# Side-chain replacements in an antibody Fv against peptidase M15

Target, a bacterial peptidase M15 (possibly a single domain of it): MKRLNDFQLSKHFNLREFMCPCCGRVKIYPDLIEALELLRKYIGAKPIYITSGYRCPEHNRAIGGAPDSDHLYGYAADIVVEGMSGAALALAATAFPTLIKRIGTYDGNSEMVHIGIQDRSPLPSRWGPVWSEQERDDKNA

Starting Fv (each chain numbered sequentially; H: marks heavy-chain residues, L: light-chain residues, and unprefixed residues are the target's): VH: EVKLVESGGGLVQPGGSLSLSCAASGFFFTAYFMTWVRQPPGKALEWLALITNSSEGGTTEYSASVKGRFTISRDNSQSILYLQMNALRAEDSATYYCTRGQNGYYESDYWGQGTTLTVSS VL: DIQMTQSPASLSVSVGETVTITCRATKNVNDFLAWYQQKQGRSPQLLVYAADRLKDGVPSRFSGSGSGTQFSLRINSLQSEDFGNYYCQHFMYLRSTFGGGTKLEIK

Backbone model:
């Protein structure tokens, strides 16, 4: 029997990196993988760590995630890159507006960035401390 | 060169408290889940606790044997994992291992050498 | 919590034999199961993850199998360095339990 979610989606990303850690369920879209590969190349081919991908409803609720979080639908990944600030990483993500629709940053974690591939208007497209007050349009996702 | 080095073990009286630490190096600590596992002398391995990365909420989980008495925590800026142990009992005497969860999960792919706790009157 | 029943508790065998160690979970754990080897006086080492994937550097005489609630570790052509303790461990719902272990001794 094959290992659950052991499927190489692209050169640098495996499906298992995006599974919910509580149950192993996963949802993923090709546009997210394409966005991550382009971003990885753009930042100098540095490894991108997927710190959160899909979250099942039970897990999302347990960690205090937003009730309509991108992570519930497989639209997003939270990412970190060793040696990059969240500010630098978020700015890099703006280079791909056709694919990366939502970019979130967080107080208390200056390295982590949320990237989402789905426009969720009227939900915010930018949040957190990296953006100016004029650029921000809601709370942390 | 992934390294995990536990410290803080020793001799404690029943009802006492002790804090263990685990210094991590050779990997990007912030991205990984971390666990504690113990082994009483001559006995089986026992999973104790898990702490996730911050994107998964820094969520903690505990075995029933230690819940309410032990607290797992982490300092990402210093790459240190902690285990605060309170209300210690003789059955808590064991070697305590710090482990790294592999690839965004918590299968223990790297283990420290362990630090020994003895609880005796 | 999901419990792991590991058997046998001990096994006395000769070099060159084939052995099978089993673990049963009280509930479905998919393939979220690992096997560890622990030699006397040493930390455990990961042998198998995701039920059937060998960690790099583990000899091919080791193999894992199973899914759901029943799992096996098989050691073909046992070598002298394979004697020691073996443990299974599940990973489900951000929780985990080890099996009780199997001591593998020289006959």
């Amino acid at each position: 029997m094959k290992r659950l979610n052991d499927f190489q989606l692209s050169k640098h990303f495996n499906l298992r990196e995006f599974m919910c850690p509580c149950c192993g369920r996963v949802k993923i879209y090709p546009d997210l993988i394409e966005a991550l590969e382009l971003l990885r190349k753009y930042i100098g081919a540095k490894p991108i760590y997927i710190t959160s991908g899909y979250r099942c409803p039970e897990h999302n609720r347990a960690i205090g995630g937003a009730p309509d979080s991108d992570h519930l639908y497989g639209y997003a990944a939270d990412i970190v890159v060793e040696g990059m600030s969240g500010a630098a990483l978020a700015l890099a993500a703006t280079a791909f507006p056709t694919l990366i629709k939502r970019i979130g940053t967080y107080d208390g974690n200056s390295e982590m960035v949320h990237i989402g591939i789905q426009d969720r208007s009227p939900l915010p497209s930018r949040w957190g401390p990296v953006w100016s007050e004029q650029e921000r349009d809601d709370k942390n996702a | 060169e992934v390294k995990l080095v536990e410290s803080g073990g020793g001799l404690v009286q029943p009802g006492g408290s002790l804090s263990l630490s685990c210094a991590a190096s050779g990997f990007f600590f912030t991205a990984y889940f971390m666990t504690w596992v113990r082994q009483p002398p001559g006995k089986a391995l026992e999973w104790l606790a898990l702490i996730t990365n911050s994107s998964e909420g820094g969520t903690t989980e505990y075995s029933a044997s230690v819940k309410g008495r032990f607290t797992i925590s982490r300092d990402n800026s210093q790459s240190i994992l902690y285990l605060q142990m309170n209300a210690l009992r003789a059955e808590d005497s064991a070697t305590y291992y710090c482990t790294r969860g592999q690839n965004g999960y918590y299968e223990s792919d790297y283990w420290g050498q362990g630090t020994t706790l003895t609880v005796s009157s | 919590d999901i419990q792991m029943t590991q058997s046998p508790a001990s096994l006395s065998v000769s070099v060159g034999e084939t052995v099978t160690i089993t673990c049963r979970a009280t509930k479905n754990v998919n393939d979220f199961l690992a096997w560890y080897q622990q030699k006397q006086g040493r930390s455990p080492q990961l042998l198998v993850y995701a039920a059937d994937r060998l960690k790099d550097g583990v000899p091919s005489r080791f193999s894992g199998s199973g899914s759901g609630t029943q799992f096996s570790l098989r050691i073909n052509s046992l070598q002298s360095e394979d004697f020691g303790n073996y443990y299974c461990q599940h990973f489900m719902y951000l929780r985990s339990t080890f099996g009780g272990g199997t001591k593998l001794e020289i006959k």

All structures and binding changes below are predictions of a computational model, not experimental observations.

Trial 1. H:E56H is predicted to be neutral. In CDR-H2, H:Glu56 rests against target Pro21 and Ser52 and hydrogen-bonds to Ser52 and His59. Histidine keeps the packing and the bond to His59, but exchanges the Ser52 bond for one to the backbone of Thr51, while H:Asn53 stops packing against Thr51. The site seems to accept either polar side chain, with no need for a negative charge. The starting design remains the parent, the best design so far, on which the next trial is built.

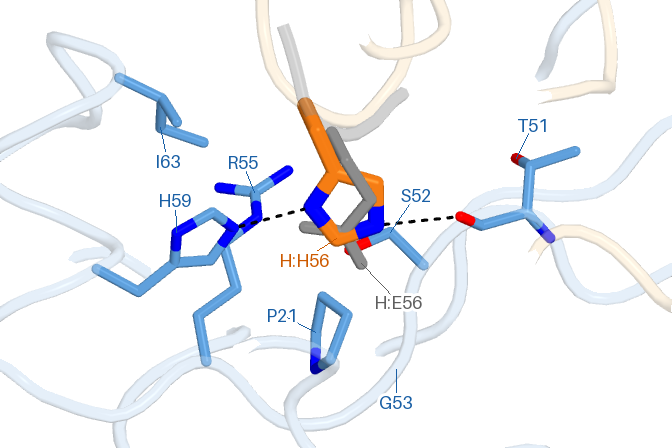
H:E56H near target Pro21, Thr51, Ser52 and His59, with the old side chain in gray, the new one in orange and target residues in blue. Throughout, dashed lines are the polar contacts of just the one model drawn; the text follows the consensus of the predictions, so the two can differ.

Trial 2. L:N30M leaves predicted affinity about the same. L:Asn30, in CDR-L1, lies against target Leu4, and methionine does likewise, while nearby L:Phe32 loses touch with Gly24. A more hydrophobic side chain might seem a better partner for leucine, but it finds no additional target residue and brings no evident advantage. The parent is unchanged.

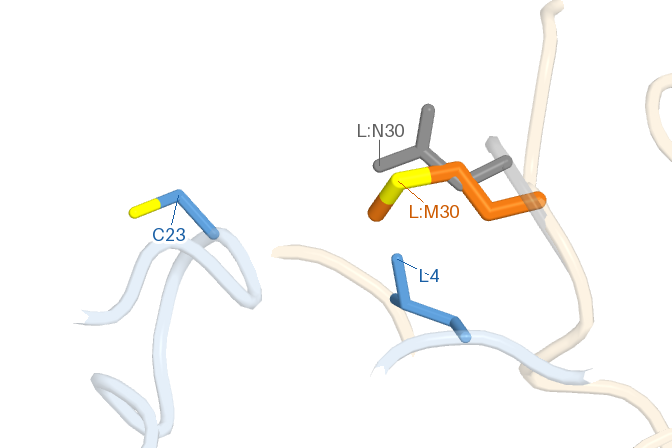
L:N30M with target Leu4 and Cys23.

Trial 3. With H:F28L + L:Y93R, the modelled interaction gets weaker. The ring of H:Phe28, in CDR-H1, spreads across target Tyr49, Val80, Val81, Glu82 and Glu111, and the smaller leucine no longer reaches Val81 or Glu111. In CDR-L3, arginine preserves the hydrogen bond that L:Tyr93 makes to Cys22, as it joins backbone to backbone. H:Ser55 also picks up a contact with Met112. The reduced coverage at H:28 is the visible loss, but this pair cannot show which replacement is responsible. Neither is kept.

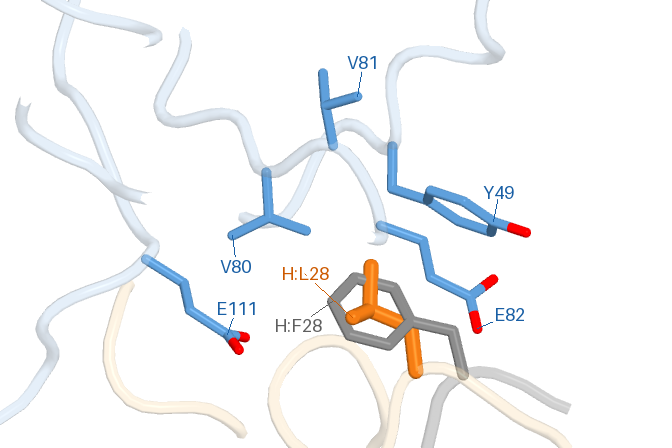
H:F28L with target Tyr49, Val80, Val81, Glu82 and Glu111.

Trial 4. H:F33M + H:Y105H is predicted to be deleterious. In the parent, H:Phe33 of CDR-H1 and H:Tyr105 of CDR-H3 both lie against target Pro21, and the tyrosine also covers Met19. Methionine makes no lasting target contact, and histidine sits against Arg16 instead. H:Glu56 and L:Leu94 come off Pro21 too, although the glutamate gains packing with His59 and Ile63. Proline rings stack well on aromatic faces, so uncovering Pro21 is a plausible cause. The pair is dropped.

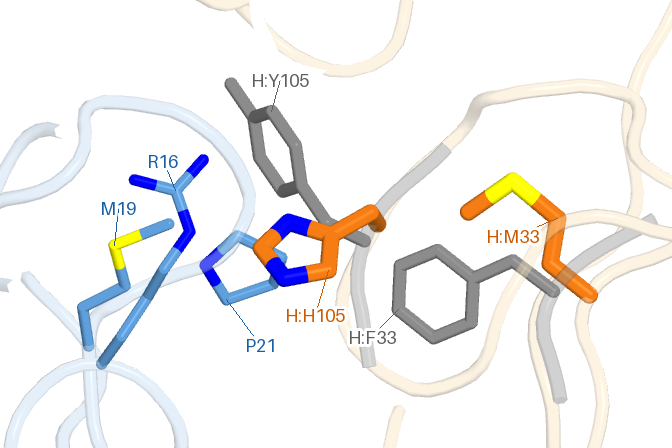
H:F33M + H:Y105H with target Arg16, Met19 and Pro21.

Trial 5. For H:F28L + H:T30G, the model predicts little change in binding. Here leucine retains only Glu82 from the patch that H:Phe28 covers. H:Thr30 just grazes target Glu111, and glycine is similarly marginal beside Asn109 and Met112. H:Ser55 gains a hydrogen bond to Asp78, while H:Asn53 loses its packing on Thr51. Much of the phenylalanine's contact can therefore go without a clear penalty. Either L:Y93R contributed to the loss in trial 3, or the glycine compensates here. The parent stays.

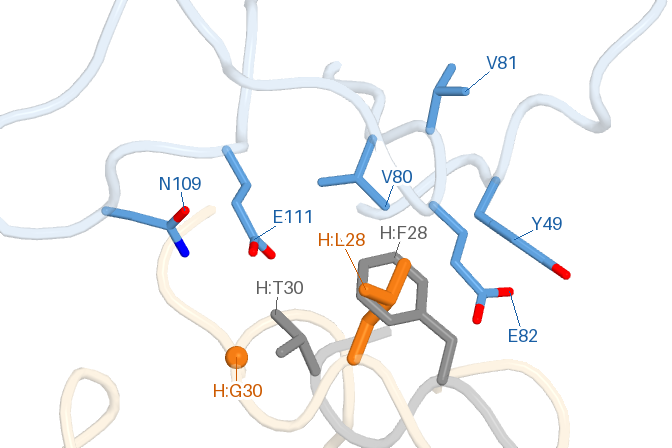
H:F28L + H:T30G with target Tyr49, Val80, Glu82, Asn109 and Glu111.

Trial 6. The H:A31I + H:S55P variant is expected to be a weaker binder. In CDR-H1, isoleucine gives up the contact of H:Ala31 with target Tyr49 for Thr51 and Val80. H:Ser55, in CDR-H2, fits against Thr51, Ser52 and Asp78, hydrogen-bonding to Thr51 and, through its backbone, to Arg55. Proline loses all of this and sits against target Tyr106 and Met112, while H:Asn53 parts from Thr51 and H:Glu56 from Pro21. With its rigid ring and no amide hydrogen, proline may distort the loop, though the isoleucine could share the blame. Both are discarded.

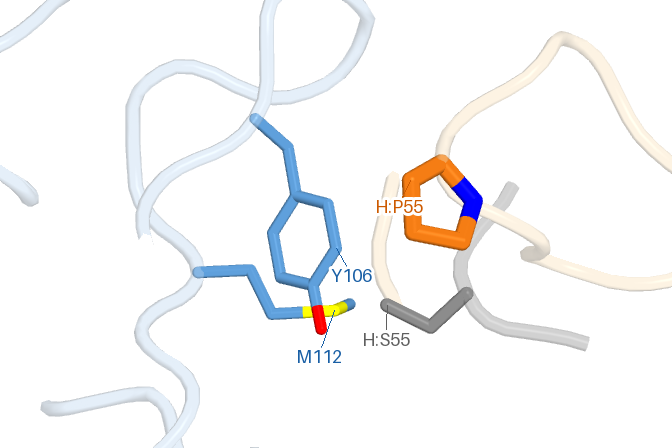
H:S55P with target Tyr106 and Met112, the parent superposed on the variant's pose.

Trial 7. Predicted affinity decreases sharply with H:F28R + L:A50D. The parent has H:Phe28 on the partly hydrophobic patch around target Tyr49 and Val80, and L:Ala50 of CDR-L2 against Arg3. Both replacements put a charge near an opposite one, arginine by Glu82 and Glu111 and aspartate by Arg3. However, the model cannot place this variant reliably, so no new contacts can be described. The cost of burying charges is one possible reason. The parent is retained.

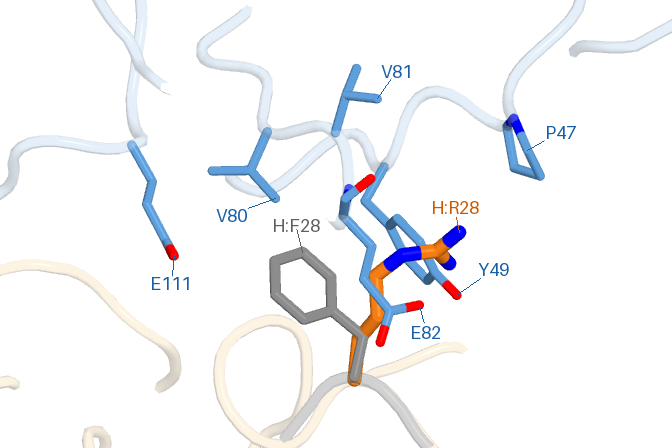
H:F28R, superposed on the parent's pose, with target Tyr49, Val80, Val81, Glu82 and Glu111.

Trial 8. H:Y105M + H:Y106W makes the Fv less likely to bind, by the model. Methionine keeps the contact of H:Tyr105 with target Pro21 but loses Met19. Its CDR-H3 neighbor H:Tyr106 only brushes Pro21, and the larger tryptophan has no stable target contact. Elsewhere, L:Leu94 leaves Pro21, H:Phe28 leaves Val81 and H:Asn53 no longer packs on Thr51. As in trial 4, thinner coverage of Met19 and Pro21 accompanies the predicted loss. Neither replacement is carried forward.

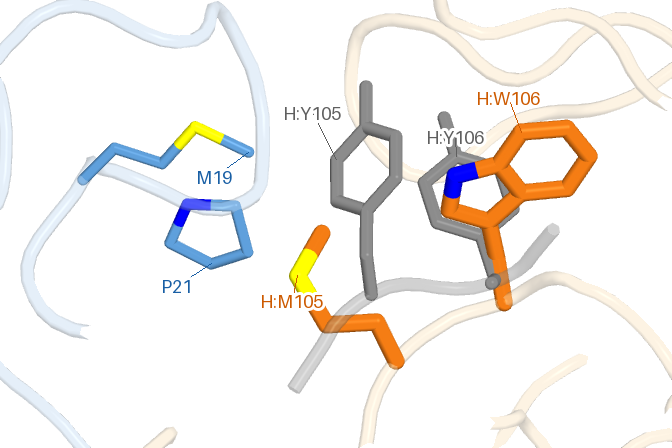
H:Y105M + H:Y106W with target Met19 and Pro21.

Trial 9. The modelled interaction is essentially unchanged by H:N103P. Neither asparagine nor proline at this CDR-H3 position holds a contact with the target. The backbone of adjacent H:Gly104 gains a hydrogen bond to target Arg16, without a clear benefit. The loop appears to tolerate a rigid residue here, and the parent stays as it is.

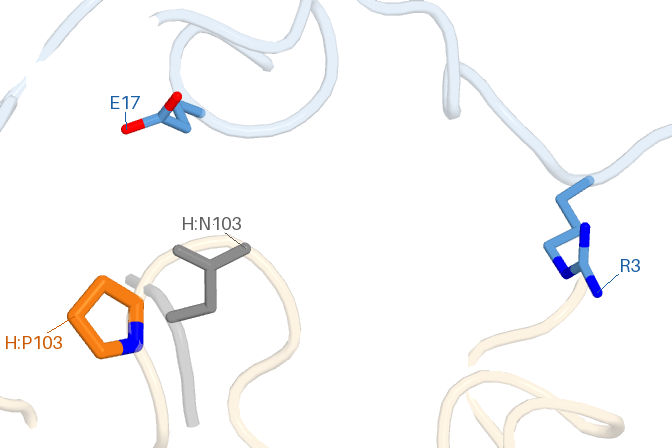
H:N103P with target Arg3 and Glu17.

Trial 10. H:S55H + L:L94Y is predicted to be strongly deleterious. In the parent, small H:Ser55 is tucked against target Thr51, Ser52 and Asp78, while L:Leu94 of CDR-L3 lies on Pro21 and Cys22. The variant has no dependable pose from which to read contacts. Each replacement brings a bulkier ring into an occupied part of the interface, so crowding at either site is a reasonable guess. The pair is rejected.

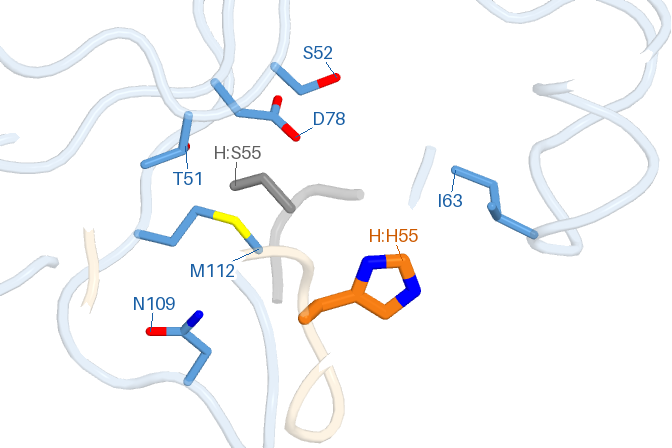
H:S55H, superposed on the parent's pose, with target Thr51, Ser52, Asp78 and Met112.

Trial 11. With H:A31V + H:E56H, predicted affinity increases. Valine keeps the alanine's contact with target Tyr49 and extends to Thr51 and Val80, whereas the isoleucine of trial 6 left Tyr49. Histidine behaves as in trial 1, packing on Pro21 and Ser52 and bonding to His59 and the Thr51 backbone. The gain comes despite H:Asn53 losing Thr51 and H:Phe28 losing Val81. Because H:E56H alone is neutral, the likely source is valine filling space against the target's strands, by itself or together with the histidine. This variant becomes the parent.

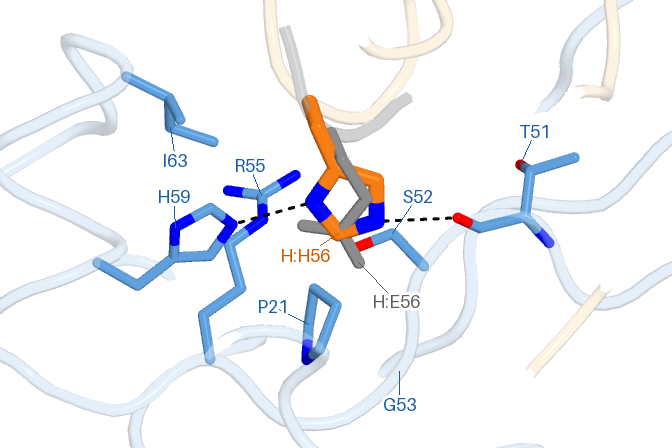
H:E56H with target Pro21, Thr51, Ser52 and His59.

Trial 12. H:S55G is predicted to be beneficial. Removing the serine side chain gives up its hydrogen bond to target Thr51 and its packing on Thr51 and Asp78. The glycine backbone keeps the bond to Arg55 and adds one to Ser52, while H:Ser54 settles against Met112 and H:His56 against His59. CDR-H1 loosens somewhat, as H:Phe28 and H:Thr30 lose Glu111 and H:Val31 loses Val80. Glycine's small size and flexibility probably let CDR-H2 fit the target more closely. It is carried into the new parent.

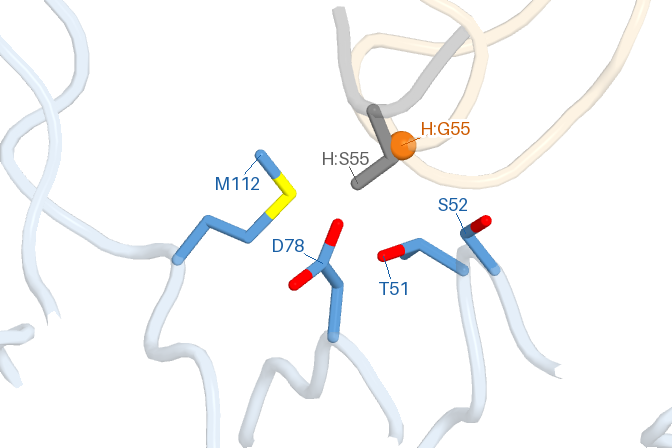
H:S55G with target Thr51, Ser52, Asp78 and Met112.

Trial 13. H:N103R + L:N30R is expected to give a stronger binder. Where H:Asn103 has no steady partner, arginine reaches target Tyr49 and hydrogen-bonds to the backbone of Ile50. L:Arg30 keeps what L:Asn30 does in this parent, packing on Leu4 and bonding to the Cys23 backbone. L:Asp52 forms a salt bridge with Arg3 as L:Ala50 leaves it, and H:Gly104 bonds to Arg16, as it did without benefit in trial 9. The long reach of H:Arg103 is an appealing explanation, but neither replacement is tested alone. Both join the parent.

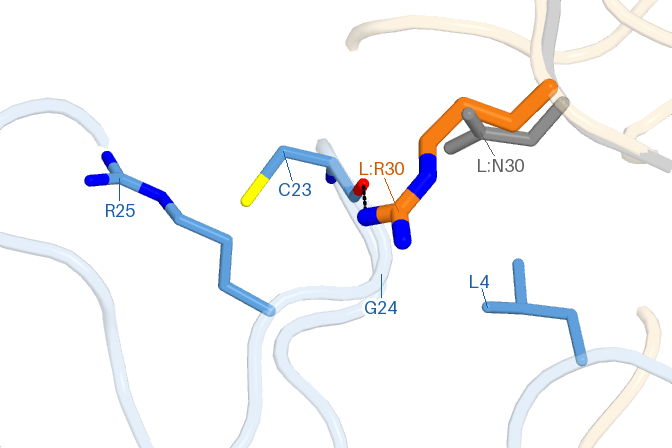
L:N30R with target Leu4, Cys23, Gly24 and Arg25.

Trial 14. The modelled interaction gets much weaker with H:F33I + L:R30H. Isoleucine loses the contact of H:Phe33 with target Pro21, as methionine did in trial 4. Histidine still touches Leu4 but lacks the arginine's hydrogen bond to the Cys23 backbone. H:Val31 also loses Thr51, H:Ser54 loses Met112 and H:Gly55 its bond to Arg55. New contacts from H:Tyr105 to Asp6 and from L:Tyr93 to Cys22 and Cys23 do not make up for this. Such scattered changes suggest a shift of the whole Fv, which either replacement could cause. Neither is kept.

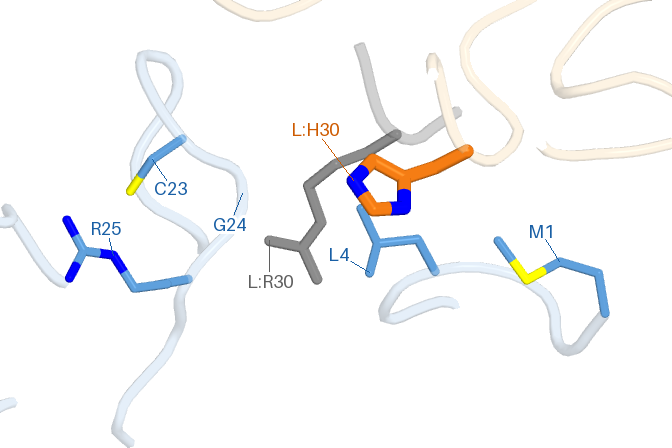
L:R30H with target Leu4, Cys23, Gly24 and Arg25.

Trial 15. H:G104N is predicted to have little effect on affinity. Asparagine preserves the backbone hydrogen bond from this CDR-H3 position to target Arg16 and adds packing against Arg16 and Glu17. There is evidently room for a side chain, but resting against these flexible, charged residues seems to be worth little. The parent keeps its glycine.

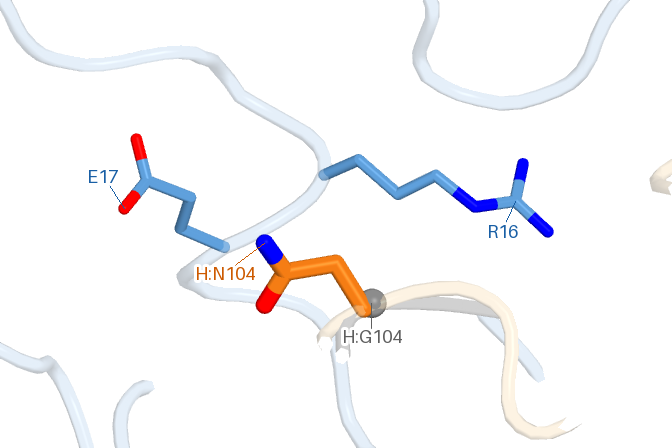
H:G104N with target Arg16 and Glu17.

Trial 16. H:F33W lowers predicted affinity. Tryptophan lies against target Pro21 just as phenylalanine does, but H:His56 loses its packing on His59 and L:Met92 loses Cys23, while L:Leu94 gains His59. These small changes explain the result only in part. The larger ring may push neighboring loops out of place, which would mean that size matters here as well as aromatic character. Phenylalanine stays.

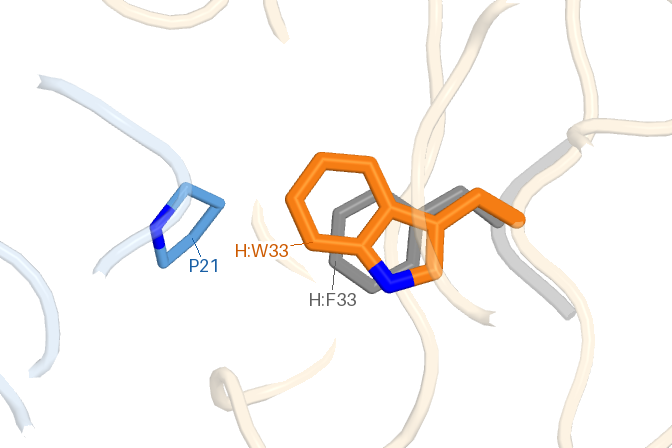
H:F33W with target Pro21.

Trial 17. The H:G55Y variant is far less likely to bind, by the model. The glycine's backbone bonds to target Ser52 and Arg55 disappear, and tyrosine lies against target Tyr106, Asn109 and Met112, much like the proline in trial 6. H:Ser54 loses Asn109 and Met112, and H:Val31 loses Thr51, with H:Tyr105 gaining a bond to Asp6 and L:Tyr93 a contact with Cys23. The ring apparently cannot fit where glycine sits and displaces the loop, which supports crowding at H:55 as a factor in trial 10. The replacement is not adopted.

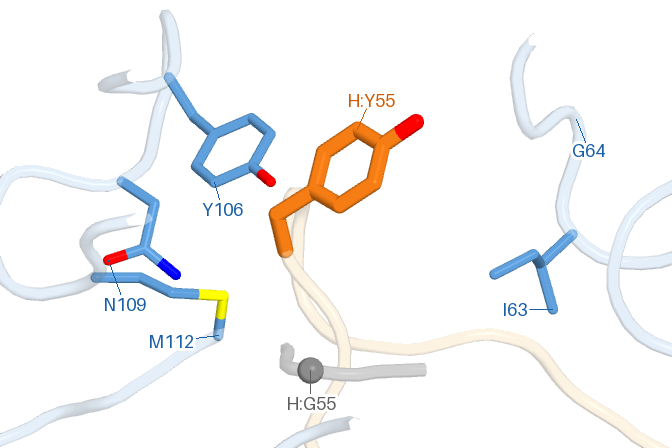
H:G55Y with target Tyr106, Asn109 and Met112, the parent superposed on the variant's pose.

The best design overall is the one from trial 13, carrying H:A31V + H:S55G + H:E56H + H:N103R + L:N30R. It is expected to be a much stronger binder than the starting Fv, and its interface is modelled with confidence.

Final sequence: VH: EVKLVESGGGLVQPGGSLSLSCAASGFFFTVYFMTWVRQPPGKALEWLALITNSGHGGTTEYSASVKGRFTISRDNSQSILYLQMNALRAEDSATYYCTRGQRGYYESDYWGQGTTLTVSS VL: DIQMTQSPASLSVSVGETVTITCRATKNVRDFLAWYQQKQGRSPQLLVYAADRLKDGVPSRFSGSGSGTQFSLRINSLQSEDFGNYYCQHFMYLRSTFGGGTKLEIK

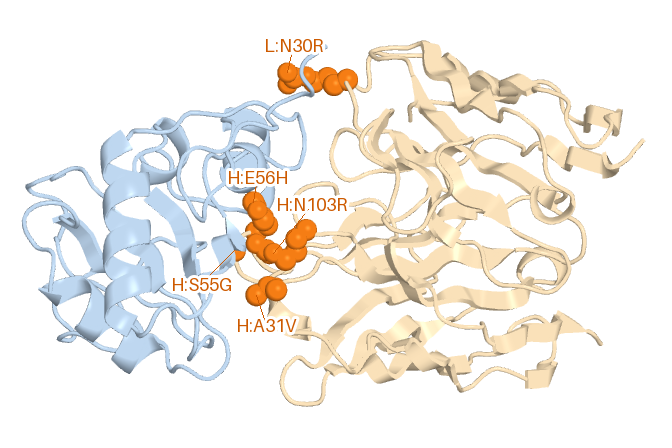
The final complex, with the target in pale blue, the Fv in pale orange and side chains that differ from the start as orange spheres.

The predictions favor a binder that covers target Met19 and Pro21 with aromatic rings and brings its own backbone close to Ser52 and Arg55. Phenylalanine is the best residue tried at H:33, against Pro21. In the final model H:Tyr106 covers Met19 and Pro21, with H:Tyr105 against Arg16 and L:Leu94 on Pro21 and Cys22. The clearest preference is for glycine at H:55, next to a polar residue at H:56 that can hydrogen-bond to His59. Around target Tyr49, the favored design combines a compact hydrophobic valine at H:31, phenylalanine at H:28 and a long arginine at H:103 that reaches the Ile50 backbone. On the light chain, it keeps a hydrogen-bond donor at L:30 for the Cys23 backbone, and salt bridges from L:Asp31 to Arg16, L:Asp52 to Arg3 and L:Arg53 to Asp6, although these bridges are not tested directly.

The predictions argue most directly against bulk at H:55 and a larger ring at H:33. With less certainty, since these come from paired replacements, they also disfavor proline at H:55, aliphatic residues at H:33, giving up the CDR-H3 tyrosines, and adding charges at H:28 and L:50 together.